# Nanobody mutations at the surface of the cyclase AcmA

The target is aklanonic acid methyl ester cyclase AcmA from Methylophilaceae. Its site combines strand, loop and helical segments, presenting hydrophobic side chains alongside polar groups.

Target sequence: MPTMENHKESVRKFYDAIWNNNEKSIIPELLSEDFVFRGSLGLVQRGHKGFAIYMDFVRSALANYRCEIVDMVAEGDKLYARMLYTGVHQGELFGYAPTHGKIKWDGVAVFTFENGKITELWVLGDVQNVIRQLSRYLD

Starting nanobody (VHH): EVQLVESGGGLVQPGGSLTLSCAASGFTDDDSVIAWYRQAPGKKRELVAFIGEGGEEVYMDSVKGRFTISRDNAKNSVYLQMNSLRAEDTAVYYCAAAVFFFWFDSWGQGTLVTVSS

All structures and outcomes here are computed predictions, and binding has not been measured. Numbering is sequential along each chain, without an antibody scheme, and residues belong to the nanobody unless assigned to the target. Each design is compared with the baseline, the best design so far, initially the starting nanobody.

## Design 1: Met31

The complex bearing methionine in place of Asp31 is predicted to be about as tight as the baseline. In CDR1, aspartate only grazes target Gly42, Leu43 and Val44, and methionine only grazes that leucine, suggesting a peripheral position. The baseline stands.

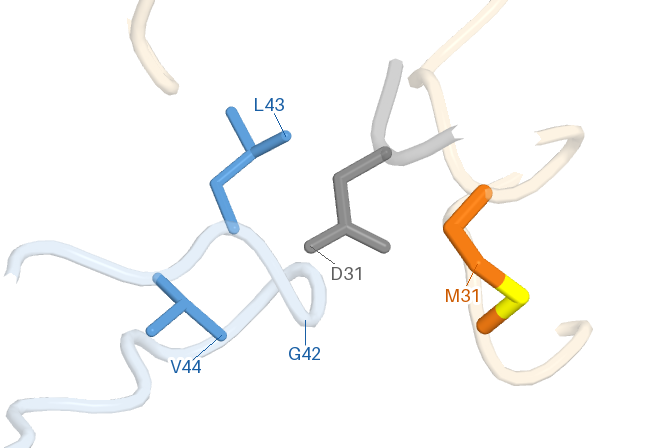
Methionine in place of Asp31 near target Gly42, Leu43 and Val44, with the old side chain gray, the new one orange and target residues blue. Throughout, dashed lines are the polar contacts of just the one model drawn; a bond that most other predictions lack is treated as absent in the text.

## Design 2: Leu50 and Arg103

Leucine in place of Phe50 and arginine in place of Trp103 are predicted to improve binding greatly. In CDR2, Leu50 keeps target Leu41 and Phe94 but gives up target Val127 and Ile131. In CDR3, Arg103 keeps target Phe57 and loses target Glu92. Glu53 gains a backbone hydrogen bond with target Leu41 and contact with target Gly42. The smaller leucine may let CDR2 settle closer, although neither mutation is isolated. Both enter the baseline.

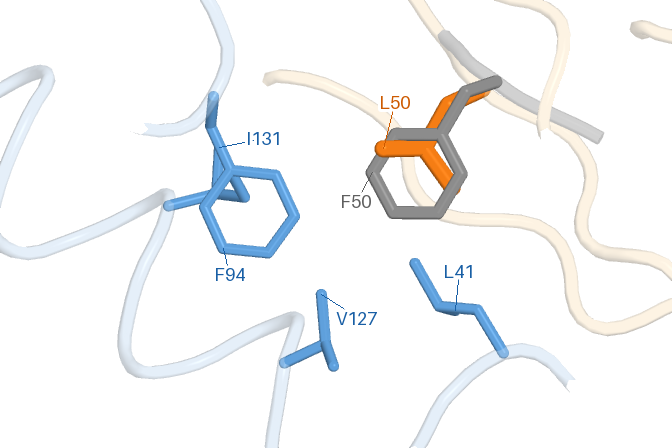
Leucine in place of Phe50, with target Leu41, Phe94, Val127 and Ile131.

## Design 3: Ser54 and Lys103

With serine in place of Gly54 and lysine in place of Arg103, computed affinity holds roughly steady. Ser54 in CDR2, like glycine, only skims target Leu41. Lysine preserves arginine's charge and its contact with target Phe57. Neither is retained.

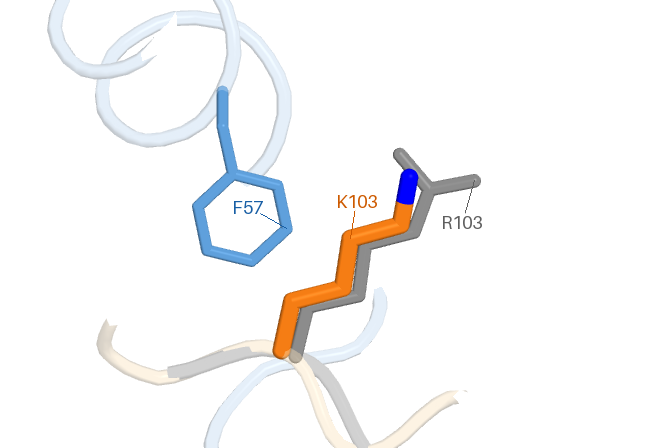
Lysine in place of Arg103, beside target Phe57.

## Design 4: Ser53

The modelled complex with serine in place of Glu53 is likely no different from the baseline. Serine trades packing against target Gly42 for hydrogen bonds to the backbone of target Leu41 and Gly42. The existing main-chain bond to target Leu41 survives, which may explain the tolerance. Glu53 stays.

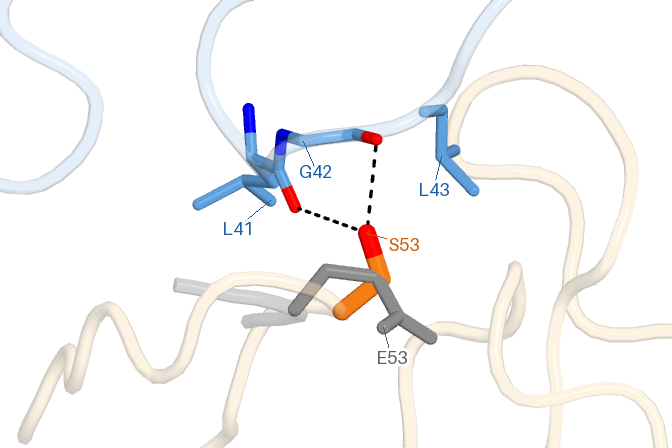
Serine in place of Glu53, with target Leu41, Gly42 and Leu43.

## Design 5: Asn32, Asn54 and Ile58

Asparagine in place of both Ser32 and Gly54, with isoleucine in place of Val58, is expected to improve binding. Position 32 in CDR1 remains marginal. In CDR2, Asn54 now rests against target Leu41 and Gly42, while Ile58 adds target Val127 and Ile131 to valine's contact with target Gln128. Fuller packing plausibly helps, but the credit cannot be divided. All three join the baseline.

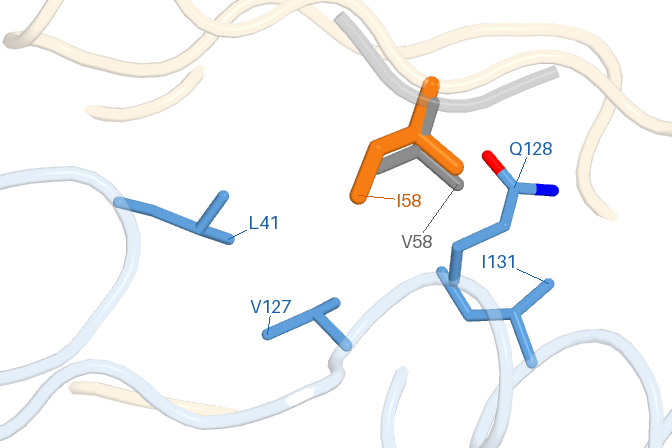
Isoleucine in place of Val58, with target Leu41, Val127, Gln128 and Ile131.

## Design 6: Gln58, Val100 and Pro104

With glutamine in place of Ile58, valine in place of Phe100 and proline in place of Phe104, predicted affinity falls sharply. No reliable binding arrangement emerges, so new contacts cannot be assigned. In the baseline, Ile58 meets the target helix around Val127, Phe100 covers target Gln45, Ile53, Tyr54 and Phe57, and Phe104 meets target Phe94. Removing so much hydrophobic surface may undermine all these patches. The baseline is kept.

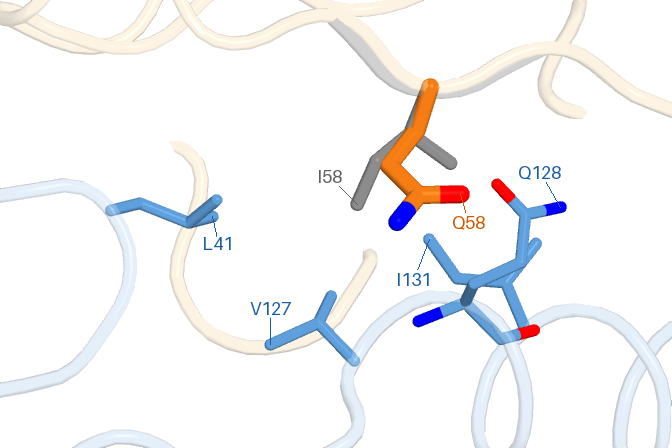
Glutamine in place of Ile58, overlaid on the earlier design's pose, with target Leu41, Val127, Gln128 and Ile131.

## Design 7: Phe50 and Thr98

The complex bearing phenylalanine in place of Leu50 and threonine in place of Ala98 is predicted to be looser. Position 98 in CDR3 only brushes target Leu43 either way. Phe50 reaches beyond target Leu41 to target Phe94 and Ile131, yet Glu53 loses contact with target Gly42. As in design 2, the ring may hinder CDR2 placement, though threonine could contribute. Neither is adopted.

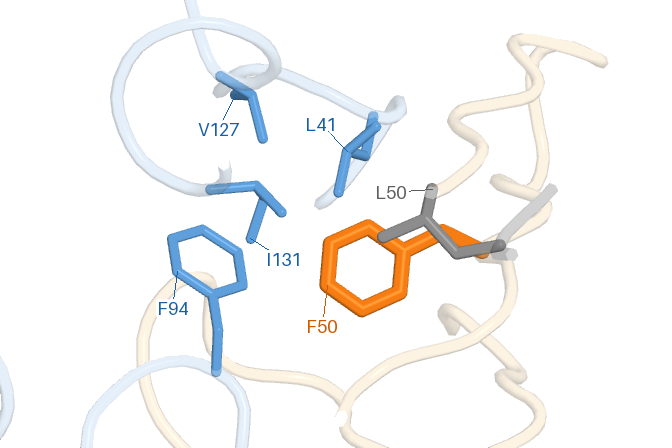
Phenylalanine in place of Leu50, with target Leu41, Phe94, Val127 and Ile131.

## Design 8: Asn104

Asparagine in place of Phe104 is predicted to impair binding. Aromatic contact with target Phe94 gives way to a glancing approach to target Glu92. Phe102 also loses its packing and backbone hydrogen bond with target Phe94, suggesting that the Phe104 ring helps seat this stretch of CDR3. Phe104 remains.

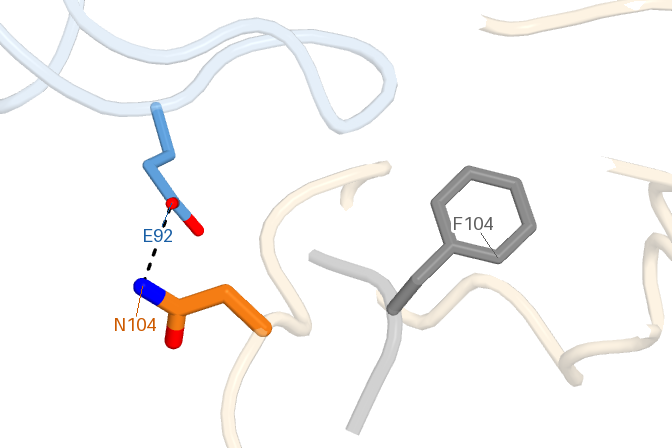
Asparagine in place of Phe104 near target Glu92, with the old binder overlaid on the new pose.

## Design 9: Thr52, Tyr58 and Asn100

With threonine in place of Gly52, tyrosine in place of Ile58 and asparagine in place of Phe100, computed affinity drops steeply. Thr52 and Tyr58 both engage target Leu41, but Leu50 loses its contact there and Glu53 its backbone bond. Tyr58 also forfeits target Ile131, and Asn100 abandons target Ile53, Tyr54 and Phe57. Crowding in CDR2 and lost aromatic packing are both plausible causes. The baseline is unchanged.

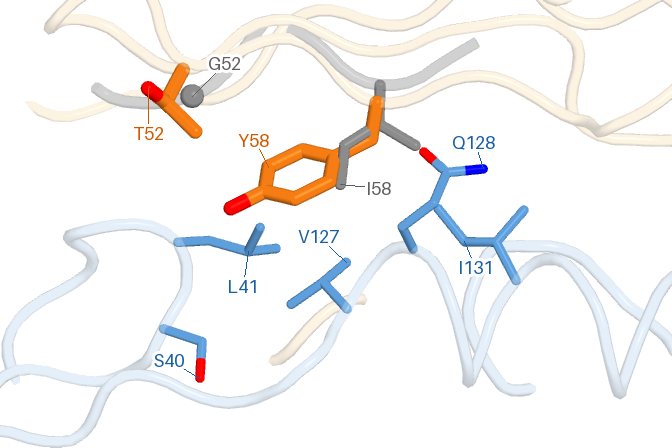
Tyrosine in place of Ile58 and threonine in place of Gly52, with target Ser40, Leu41, Val127, Gln128 and Ile131.

## Design 10: Tyr52, Asn53 and Leu103

The modelled complex with tyrosine in place of Gly52, asparagine in place of Glu53 and leucine in place of Arg103 is likely looser. Leu103 preserves contact with target Phe57. Tyr52 hydrogen-bonds to the backbone of target Ser40 and Leu41, but position 53 disengages, and Leu50 and Asn54 lose their packing against target Leu41. Bulk at position 52 may displace its neighbours. None is carried forward.

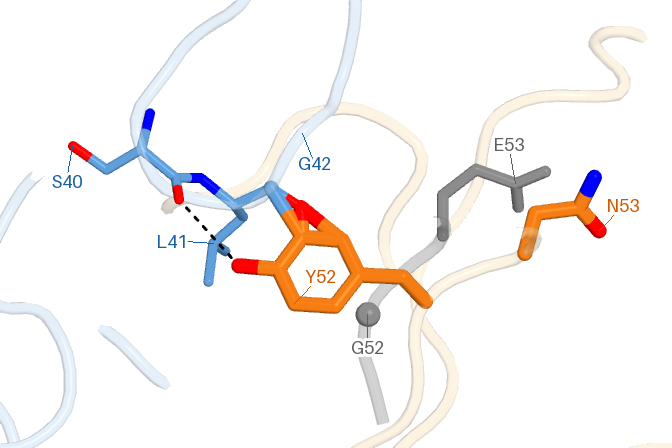
Tyrosine in place of Gly52 and asparagine in place of Glu53, with target Ser40, Leu41 and Gly42.

## Design 11: Gln52 and Leu102

Glutamine in place of Gly52 and leucine in place of Phe102 are expected to weaken binding. Leu102 maintains the interactions with target Phe94 and adds target Phe57 and Leu93. Gln52 presses against target Leu41, while Glu53 loses its backbone bond and Asn54 its packing. This recurring pattern suggests that position 52 has little room for a side chain. The baseline stands.

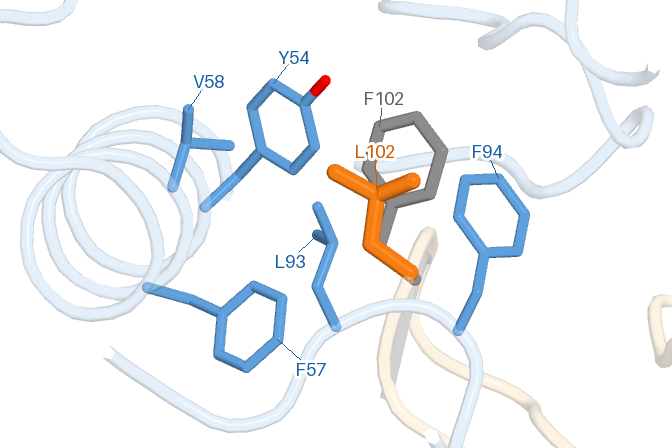
Leucine in place of Phe102, with target Tyr54, Phe57, Val58, Leu93 and Phe94.

## Design 12: Leu31, Ser54 and Ile56

With leucine in place of Asp31, serine in place of Asn54 and isoleucine in place of Glu56, predicted affinity goes down. In the baseline, Asp31 lies against target Leu43 and Val44, and Asn54 and Glu56 flank target Leu41. Neither new hydrophobic residue finds a lasting contact, and Ser54 only skims target Arg38, so lost packing probably accounts for the decline. All three are discarded.

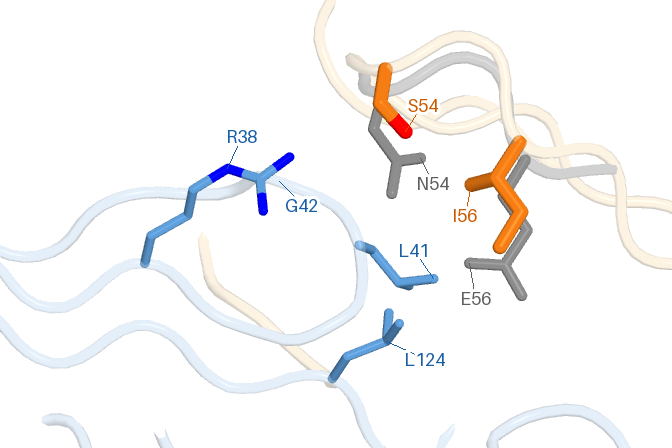
Serine in place of Asn54 and isoleucine in place of Glu56, with target Arg38, Leu41, Gly42 and Leu124.

## Design 13: Met33

The complex bearing methionine in place of Val33 is predicted to be tighter. This CDR1 position keeps target Leu41 and loses target Leu43, so its own contacts do not explain the gain. Elsewhere, Ile58 reaches target Leu41, Arg103 moves from target Phe57 to target Glu92, and the Phe104 backbone hydrogen-bonds to that glutamate, although Asp31 and Phe100 shed some contact. The longer, flexible side chain may subtly reseat the interface. Met33 enters the baseline.

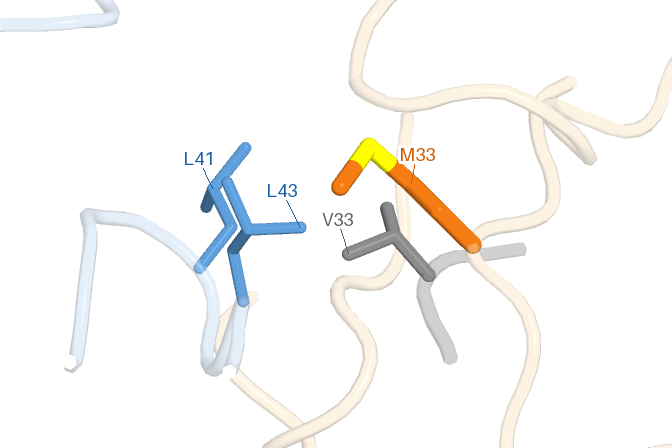
Methionine in place of Val33, with target Leu41 and Leu43.

## Design 14: Ile53, Leu100 and Ile101

Isoleucine in place of Glu53, leucine in place of Phe100 and isoleucine in place of Phe101 are predicted to impair binding. Position 53 keeps its contacts. Leu100 exchanges packing against target Ile53 and Phe57 for a backbone hydrogen bond to target Gln45. Ile101 retains target Tyr54 and Phe57 but loses target Leu43, Gln45 and Ile53. Aliphatic side chains appear to cover this broad patch less well than rings. The baseline is kept.

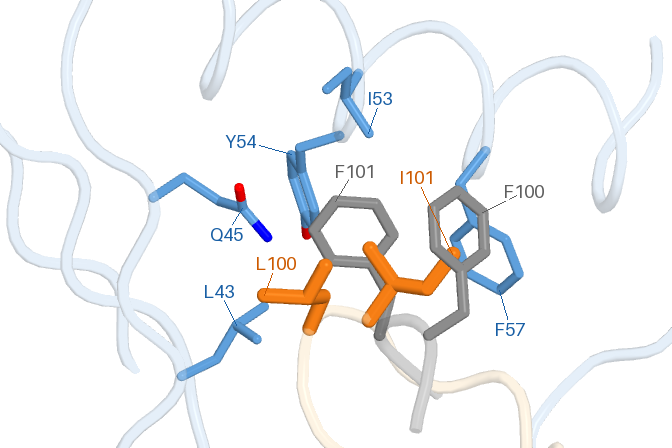
Isoleucine in place of Phe101 and leucine in place of Phe100, with target Leu43, Gln45, Ile53, Tyr54 and Phe57.

## Design 15: Gln59, His103 and Ile104

With glutamine in place of Tyr59, histidine in place of Arg103 and isoleucine in place of Phe104, computed affinity decreases. Position 59 in CDR2 stays peripheral, and His103 contacts target Phe57 instead of target Glu92. Ile104 loses the bond to that glutamate and the packing against target Phe94 and Gly95. The result fits a preference for a ring at position 104 without isolating it. None is retained.

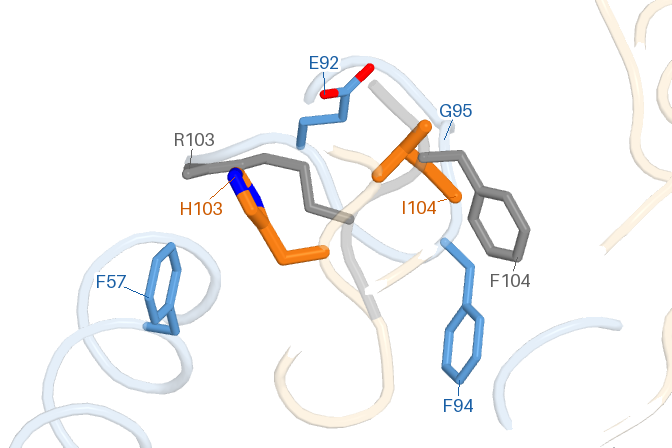
Isoleucine in place of Phe104 and histidine in place of Arg103, with target Phe57, Glu92, Phe94 and Gly95.

## Combined mutations: Asn32, Met33, Leu50, Asn54, Ile58 and Arg103

Design 13 is the best overall. Its interface is confidently modelled, and it is predicted to bind far better than the starting nanobody.

Final sequence: EVQLVESGGGLVQPGGSLTLSCAASGFTDDDNMIAWYRQAPGKKRELVALIGENGEEIYMDSVKGRFTISRDNAKNSVYLQMNSLRAEDTAVYYCAAAVFFFRFDSWGQGTLVTVSS

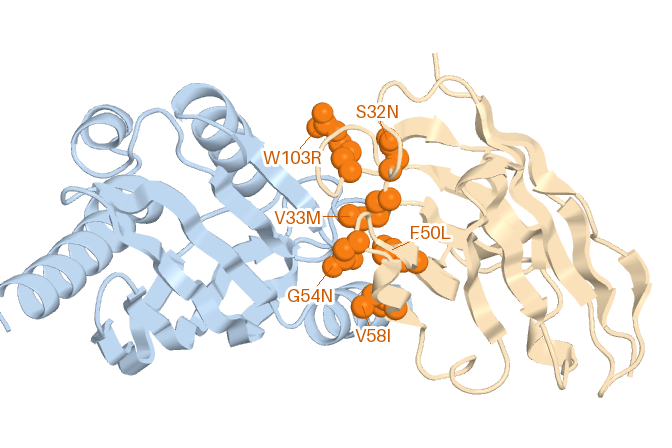
The final complex, with the target pale blue, the binder pale orange and side chains that differ from the start as orange spheres.

## What the target wants from a binder

The predictions favor an aromatic CDR3: Phe100 and Phe101 over target Ile53 and Phe57, and Phe102 and Phe104 against target Phe94. Around target Leu41, they favor aliphatic Met33, Leu50 and Ile58, together with Asn54, Glu56 and a glycine at position 52 that appears to leave room for backbone hydrogen bonding. Position 53 tolerates serine. The unmutated framework adds hydrogen bonds from Tyr37 and Leu47 to the target's Phe94–Tyr96 loop, and a salt bridge from Asp61 to target Arg132.

The predictions disfavor larger residues at position 52, phenylalanine at 50, and nonaromatic replacements at 100, 101 or 104. Only the preferences for Met33 and Phe104 rest on single mutations; the others are inferred from combinations.